Biochemist: The target is a type II toxin-antitoxin system RelE/ParE family toxin from an unclassified Erythrobacter: MRLVVRPSVRRDLALIWTDTANRWGIDQADAYVAAINARFGGIADFPSSYPEYRSKRAAFRKAASGEHLIFYVVTADRVEVVRVLHNRMDVDEMLG

The starting nanobody, numbered sequentially, is: EVQLVESGGGLVQAGGSLRLSCVASGITSGLSRMAWYRQPPGNERDWVATIRGDGTTYADSVKGRFTVSRDNAKNTLYLQMNSLEPEDTATYYCWDFTHLIWGQGTLVTVSS

This is the structural model for those sequences.
């Protein structure tokens, strides 16, 4: 299925990379973000394989990678990655 | 619209070499941060390497055998694969961190 990543995810990934690099170094940051990006491939290949998540405003699906959750929606002809959030964040607030 | 197209895959015997290409179209400012991934049959995608403006990083399993490079004038990312082993058999994908897109993939099969 076609994968679309919303622009907000670029910012999410940049912050994750920077925080990881500051704490554990550049090699770890590349590897950690690489695992998140690899999960985007799994989401595109099997979009119904991951648990549903319903917020106040909308229904999402979520896929885990490390300490982060990838929130996405499935439409008629594509999968849209909406956010990548730390698993300890207030997801309903962050999803809006 | 930005699109990535991988090519150069094929059948090669163990110990051989291949060079993969990933051509980006629809961009106006060249390539920035790019990566190669691979997906072995029946498995999840594995990271291979990342190329940034300030350097490259490789997965341990390919370090010393694979080299990433790019030609910004041609908007092309390369993966030179040497000393290929049967476990390198996979569909190889390129990824663009700026536009957050995958290519369609190119299949590499390494026979013993």

Every structure and effect discussed here is computed, and none comes from measurement.

I'm thinking about T50L/T57F/T98I for the binder. Worth it?

Structural biologist: Probably not; predicted binding falls sharply. The binder's CDR2 residues T50 and T57 touch the target's D30, with T57 hydrogen-bonding to it, while T98 in CDR3 makes a backbone bond to target R10. The variant has no reliable pose. Phenylalanine cannot replace that side-chain bond, which may contribute.

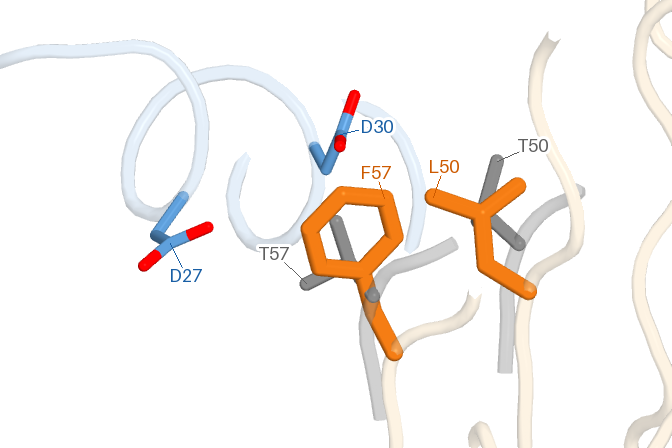
T50L and T57F beside target D27 and D30, with old side chains gray, new ones orange and target residues blue. These views use one predicted model apiece and draw its polar contacts as dashes; only those that persist from model to model count as bonds in the text.

Biochemist: With R33Q/F97H/T98Y, does the binder hold on any differently?

Structural biologist: Yes, it is predicted to hold better, and becomes the running best. H97 touches target L13 and hydrogen-bonds to N37, where phenylalanine made only glancing contacts. Y98 keeps the backbone bond and also rests against R10. These gains apparently outweigh losing CDR1 residue R33's contact with target W17 and salt bridge to D30.

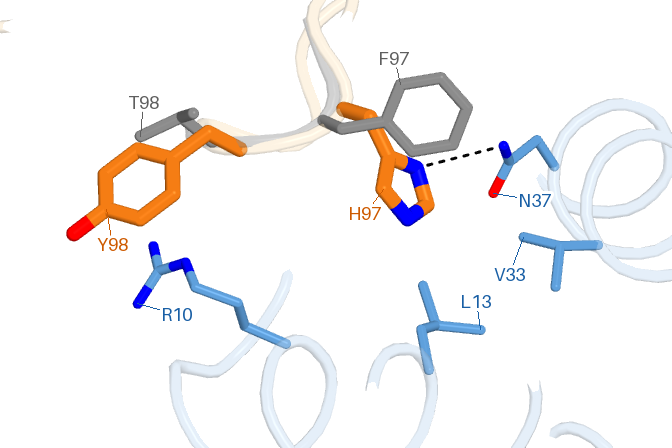
F97H and T98Y with target R10, L13, V33 and N37.

Biochemist: What is the net effect of H97I/Y98D?

Structural biologist: A predicted loss. I97 gives up histidine's contacts with target L13 and N37, and D98 keeps only the backbone bond to R10. New contacts elsewhere don't seem to compensate.

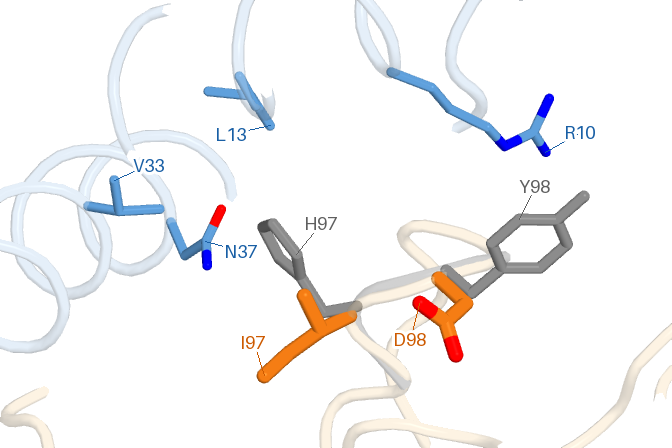
H97I and Y98D with target R10, L13, V33 and N37.

Biochemist: Is R52F/Y98F/L100Y worth trying?

Structural biologist: Probably not; a large drop is predicted, with no dependable pose. The candidate removes CDR2 residue R52's salt bridge to target D30, strips Y98's hydroxyl and enlarges L100 beside target V5. Their effects can't be separated.

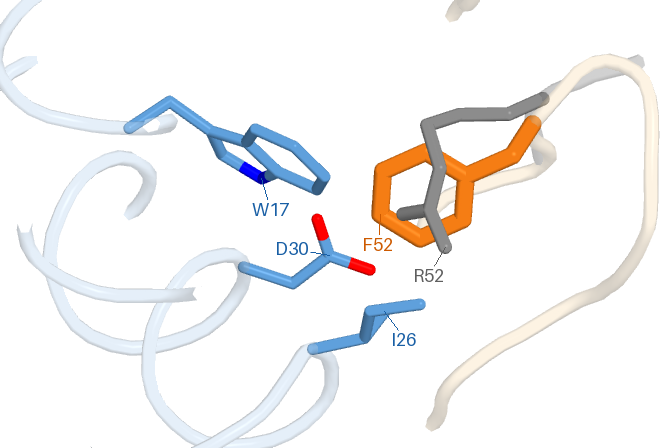
R52F laid onto the earlier pose, near target W17, I26 and D30.

Biochemist: Does R52N/T57W change the grip?

Structural biologist: Yes, the modelled grip is far weaker, and the binder's placement is uncertain. Both original residues bond to target D30. Asparagine is short and uncharged, and tryptophan is much bulkier than threonine, so that carboxylate plausibly loses both partners.

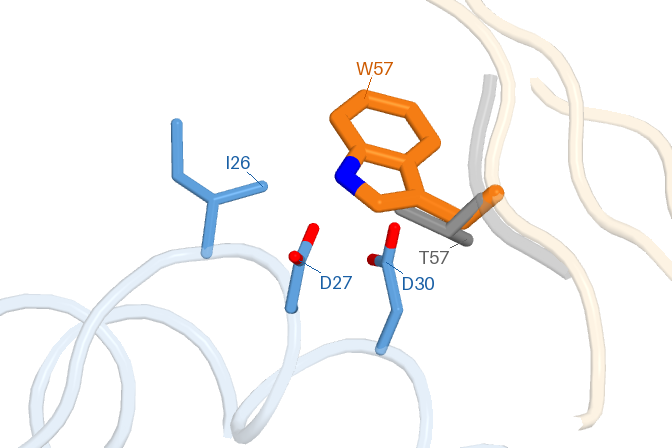
T57W laid onto the earlier pose, near target I26, D27 and D30.

Biochemist: What does S32T/G53D/T57S do overall?

Structural biologist: No net effect is predicted, so the running best stays. Binder positions 32 and 53 make no lasting contact before or after. S57 no longer rests against target D27, but its hydroxyl preserves the bond to D30.

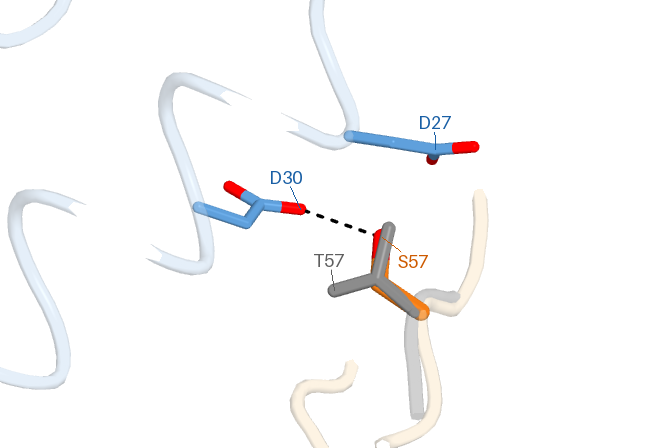
T57S beside target D27 and D30.

Biochemist: Would T50I/T57S be worthwhile?

Structural biologist: Probably, yes. A gain is predicted, making this the running best. I50 touches target D30 as threonine did, S57 keeps its hydrogen bond, and framework W102 now reaches target G41. Since the previous candidate with T57S changed little, isoleucine's extra nonpolar surface may be helping, though it isn't tested alone.

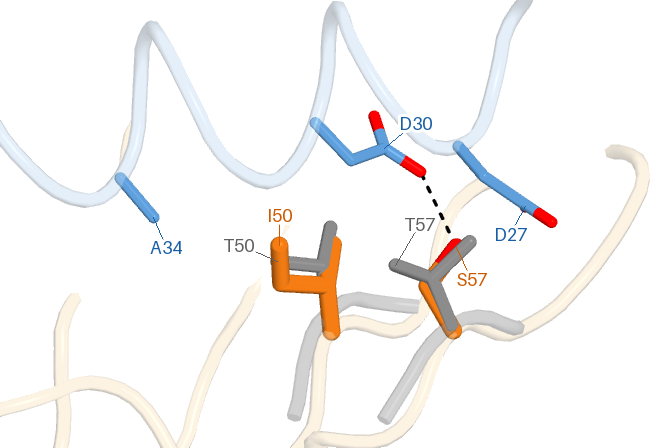
T50I and T57S with target D27, D30 and A34.

Biochemist: Does the binder hold differently with R52H/L100N?

Structural biologist: Yes, it is expected to lose much of its hold, and no trustworthy pose emerges. Mostly neutral histidine is a poor substitute in the salt bridge to target D30. Polar asparagine replaces a leucine lying against target V5, V9 and R10. Either could hurt.

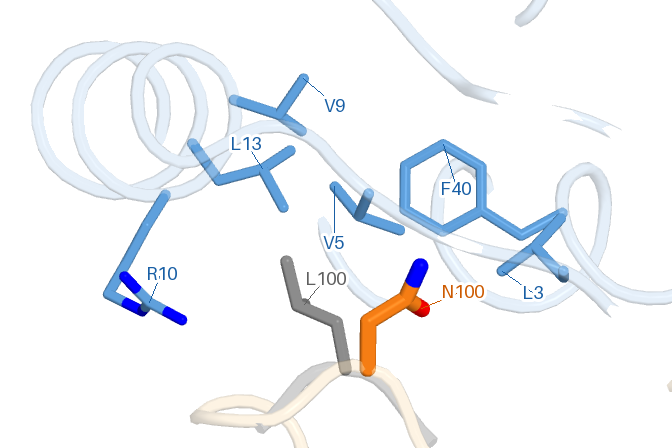
L100N laid onto the earlier pose, among target L3, V5, V9, R10, L13 and F40.

Biochemist: What is the net result of I50P/S57A/Y98F?

Structural biologist: A large predicted loss, without a credible pose. Alanine lacks the hydroxyl that bonds to target D30, and proline may distort the neighboring binder strand. Y98, beside target R10, also loses its hydroxyl.

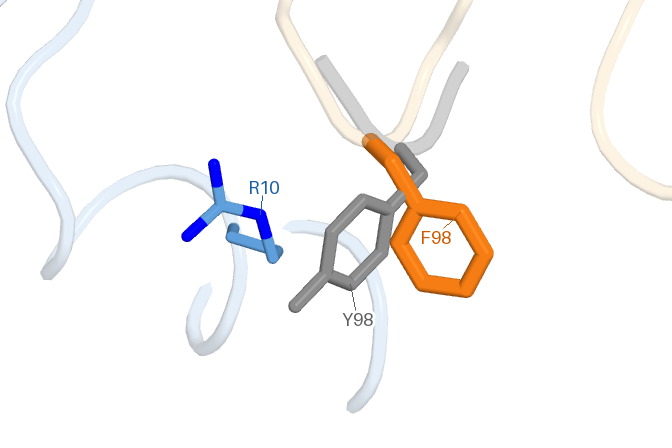
Y98F laid onto the earlier pose, beside target R10.

Biochemist: How about I50F/H97Y/L100I?

Structural biologist: Predicted binding falls steeply, and the pose is unresolved. Larger rings replace I50 beside target D30 and H97 beside L13 and N37, so crowding is possible. The reshaped side chain near target V5 can't be judged separately.

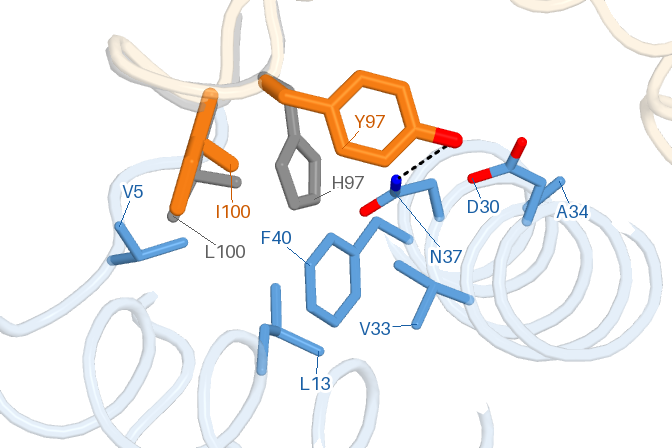
H97Y and L100I with target V5, L13, V33, N37 and F40.

Biochemist: Does Q33F/D54G alter the hold?

Structural biologist: Yes, the predicted hold improves, and both swaps join the running best. F33 just brushes target W17 and D30, whereas glutamine had no consistent contact. Binder position 54 touches nothing steadily either way. Such faint contacts don't really explain the gain.

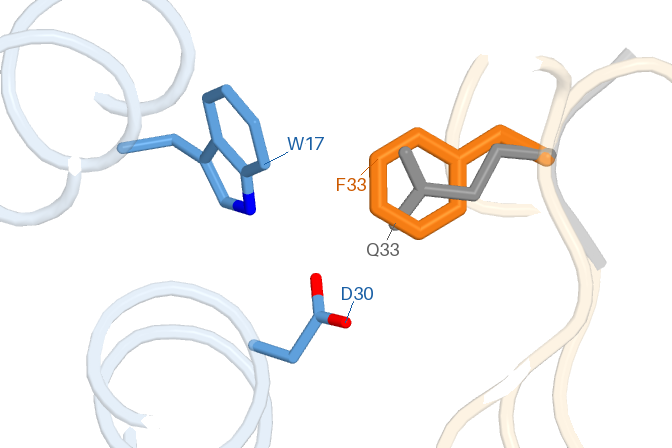
Q33F near target W17 and D30.

Biochemist: Where does S32N/L100I leave binding?

Structural biologist: At a predicted net loss. Binder position 32 still makes no stable contact. I100 keeps target V5 and finds F40, but gives up V9, R10 and L13, while Y98 stops leaning on R10. That thinner coverage may be the cost.

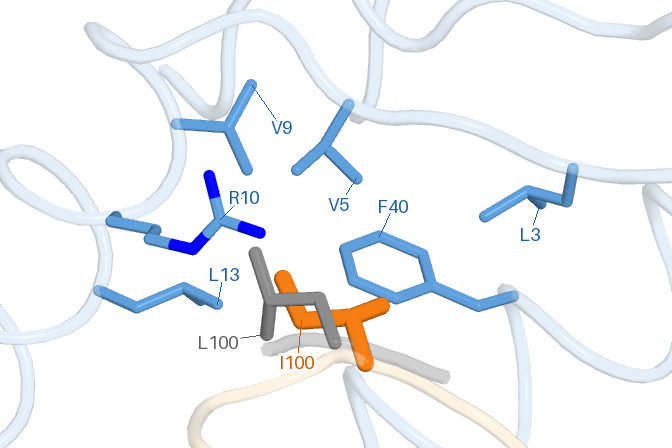
L100I among target L3, V5, V9, R10, L13 and F40.

Biochemist: I'm considering H97I/H99R/L100I. Worth it?

Structural biologist: Probably, yes. A large gain is predicted, giving a new running best. I97 trades histidine's contacts for packing and a backbone bond at target N37. R99 lies against R10, which histidine only grazed, and I100 covers V5, L13 and F40. The binder's W95 gains a bond to N37 and F33 settles against W17, although framework Y37 loses N37 and E44 loses its salt bridge to R39.

Both isoleucines appeared in losing candidates, so context seems to matter. Perhaps R99 covers R10 as position 100 leaves it, but no swap is isolated.

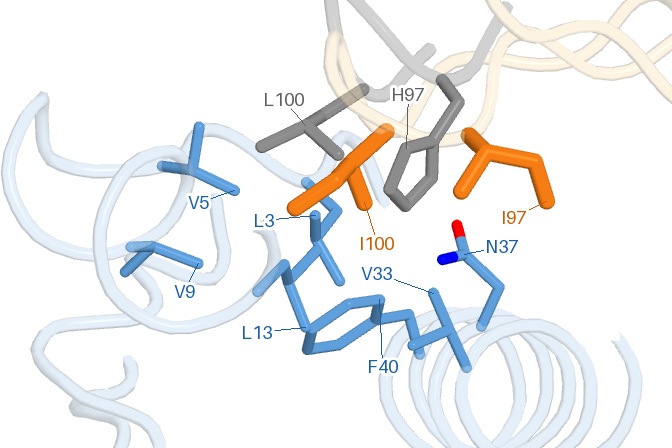
H97I and L100I with target V5, V9, L13, V33, N37 and F40.

Biochemist: Is the grip any different with R52Y/S57R?

Structural biologist: Yes, it is predicted to be much weaker, with no convincing pose. R52 touches target W17 and pairs with D30, while S57 bonds to D27 and D30. Arginine at 57 apparently can't substitute for that arrangement, despite suiting acidic neighbors in charge.

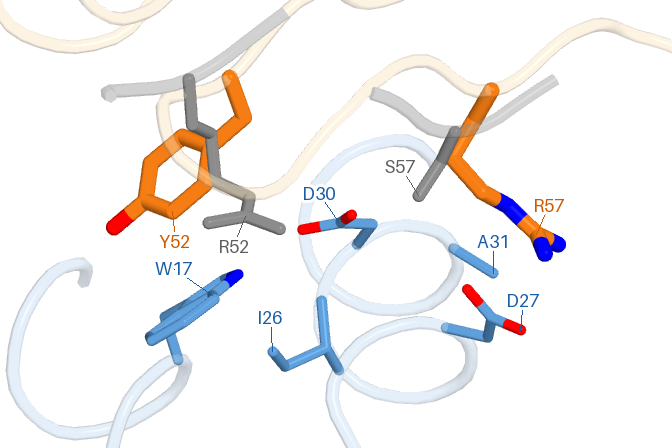
R52Y and S57R with target W17, I26, D27, D30 and A31.

Biochemist: What is the net effect of I97F/Y98D?

Structural biologist: A large predicted loss. F97 shifts to target V33 and A34, dropping the bond to N37. D98 scarcely reaches R10, where tyrosine made a backbone bond and covered L13 and A14. A small charged group seems ill-suited to that nonpolar patch.

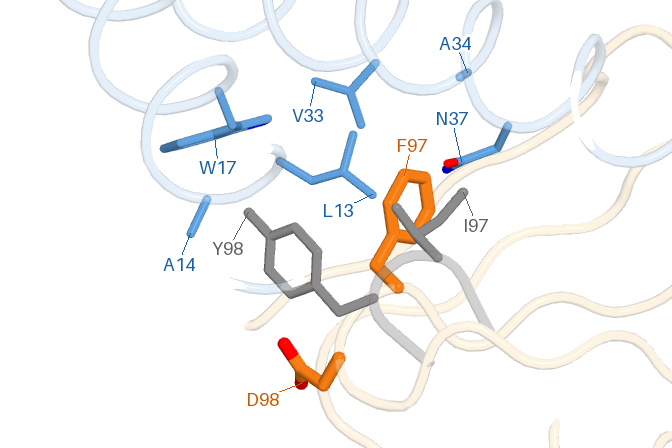
I97F and Y98D with target L13, A14, V33, A34 and N37.

Biochemist: Is I50S/W95T/Y98H worth making?

Structural biologist: Probably not; predicted binding drops heavily and the pose is unreliable. All three side chains shrink: I50 at target D30, W95 at N37 and G41, and Y98 at L13 and A14. Lost packing is a plausible cause.

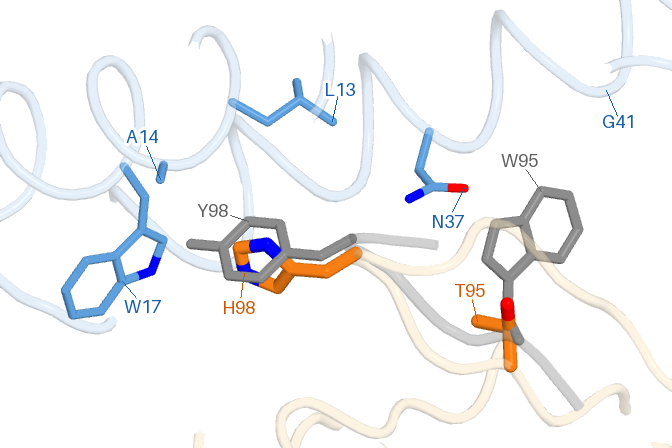
W95T and Y98H with target L13, A14, N37 and G41.

Biochemist: Does I97Y/R99E/I100M change how it holds?

Structural biologist: Yes, the modelled hold is far poorer. Y97 only skims target N37, without the backbone bond. E99 loses R10 despite their opposite charges, and M100 keeps V5 but trades L13 and F40 for R10. Here packing seems to count for more than charge matching.

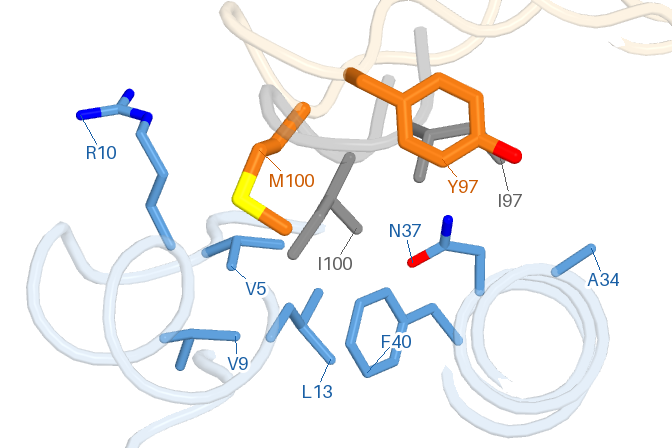
I97Y and I100M with target V5, R10, L13, A34, N37 and F40.

Biochemist: And the net effect of S57A/Y98F/R99I?

Structural biologist: A large predicted loss, with no settled pose. Alanine can't reproduce serine's bonds to target D27 and D30, and isoleucine has less reach toward R10. Every candidate with Y98F fares badly, but always alongside other swaps, so the hydroxyl's role remains uncertain.

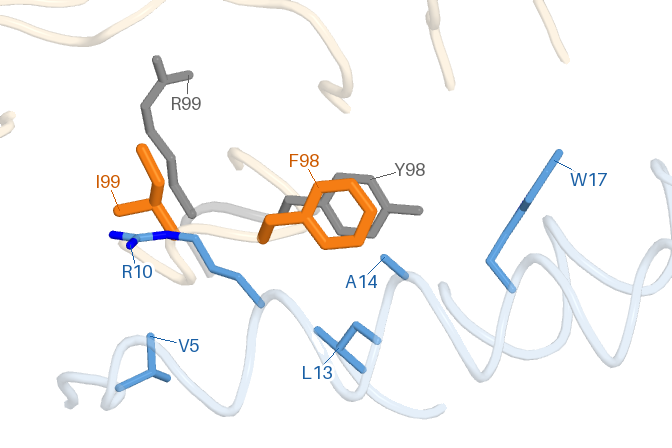
Y98F and R99I with target V5, R10, L13, A14 and W17.

Biochemist: Which design comes out best overall?

Structural biologist: The one carrying R33F/T50I/D54G/T57S/F97I/T98Y/H99R/L100I, predicted to bind far better than the start, with a confidently modelled interface: EVQLVESGGGLVQAGGSLRLSCVASGITSGLSFMAWYRQPPGNERDWVAIIRGGGTSYADSVKGRFTVSRDNAKNTLYLQMNSLEPEDTATYYCWDIYRIIWGQGTLVTVSS

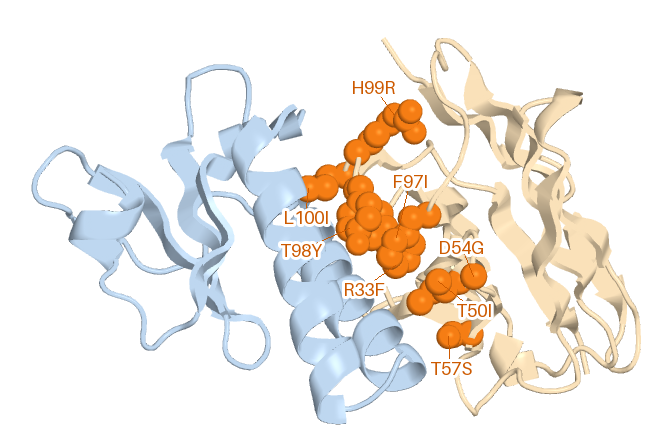
The final complex, with the target pale blue, the binder pale orange and side chains that differ from the start as orange spheres.

Biochemist: So what does this target want from a binder?

Structural biologist: The predictions favor arginine at binder position 52 and a small hydroxyl residue at 57 for the target's acidic D27 and D30, with isoleucine at 50 alongside and phenylalanine at 33 against W17.

In CDR3, they favor W95 and I97 at target N37, Y98 over L13 and A14, R99 along R10, and I100 against V5, L13 and F40. The isoleucines at 97 and 100 are favored only together with R99.

The unchanged framework contributes too: Y37 and W47 flank target A34, W102 covers F40, G41 and A44, and R45 pairs with target D45.

The predictions argue against replacing R52, removing the hydroxyl at 57, putting phenylalanine or tyrosine at 97, and placing acids at 98 or 99. Every candidate combines swaps, so these preferences are inferences.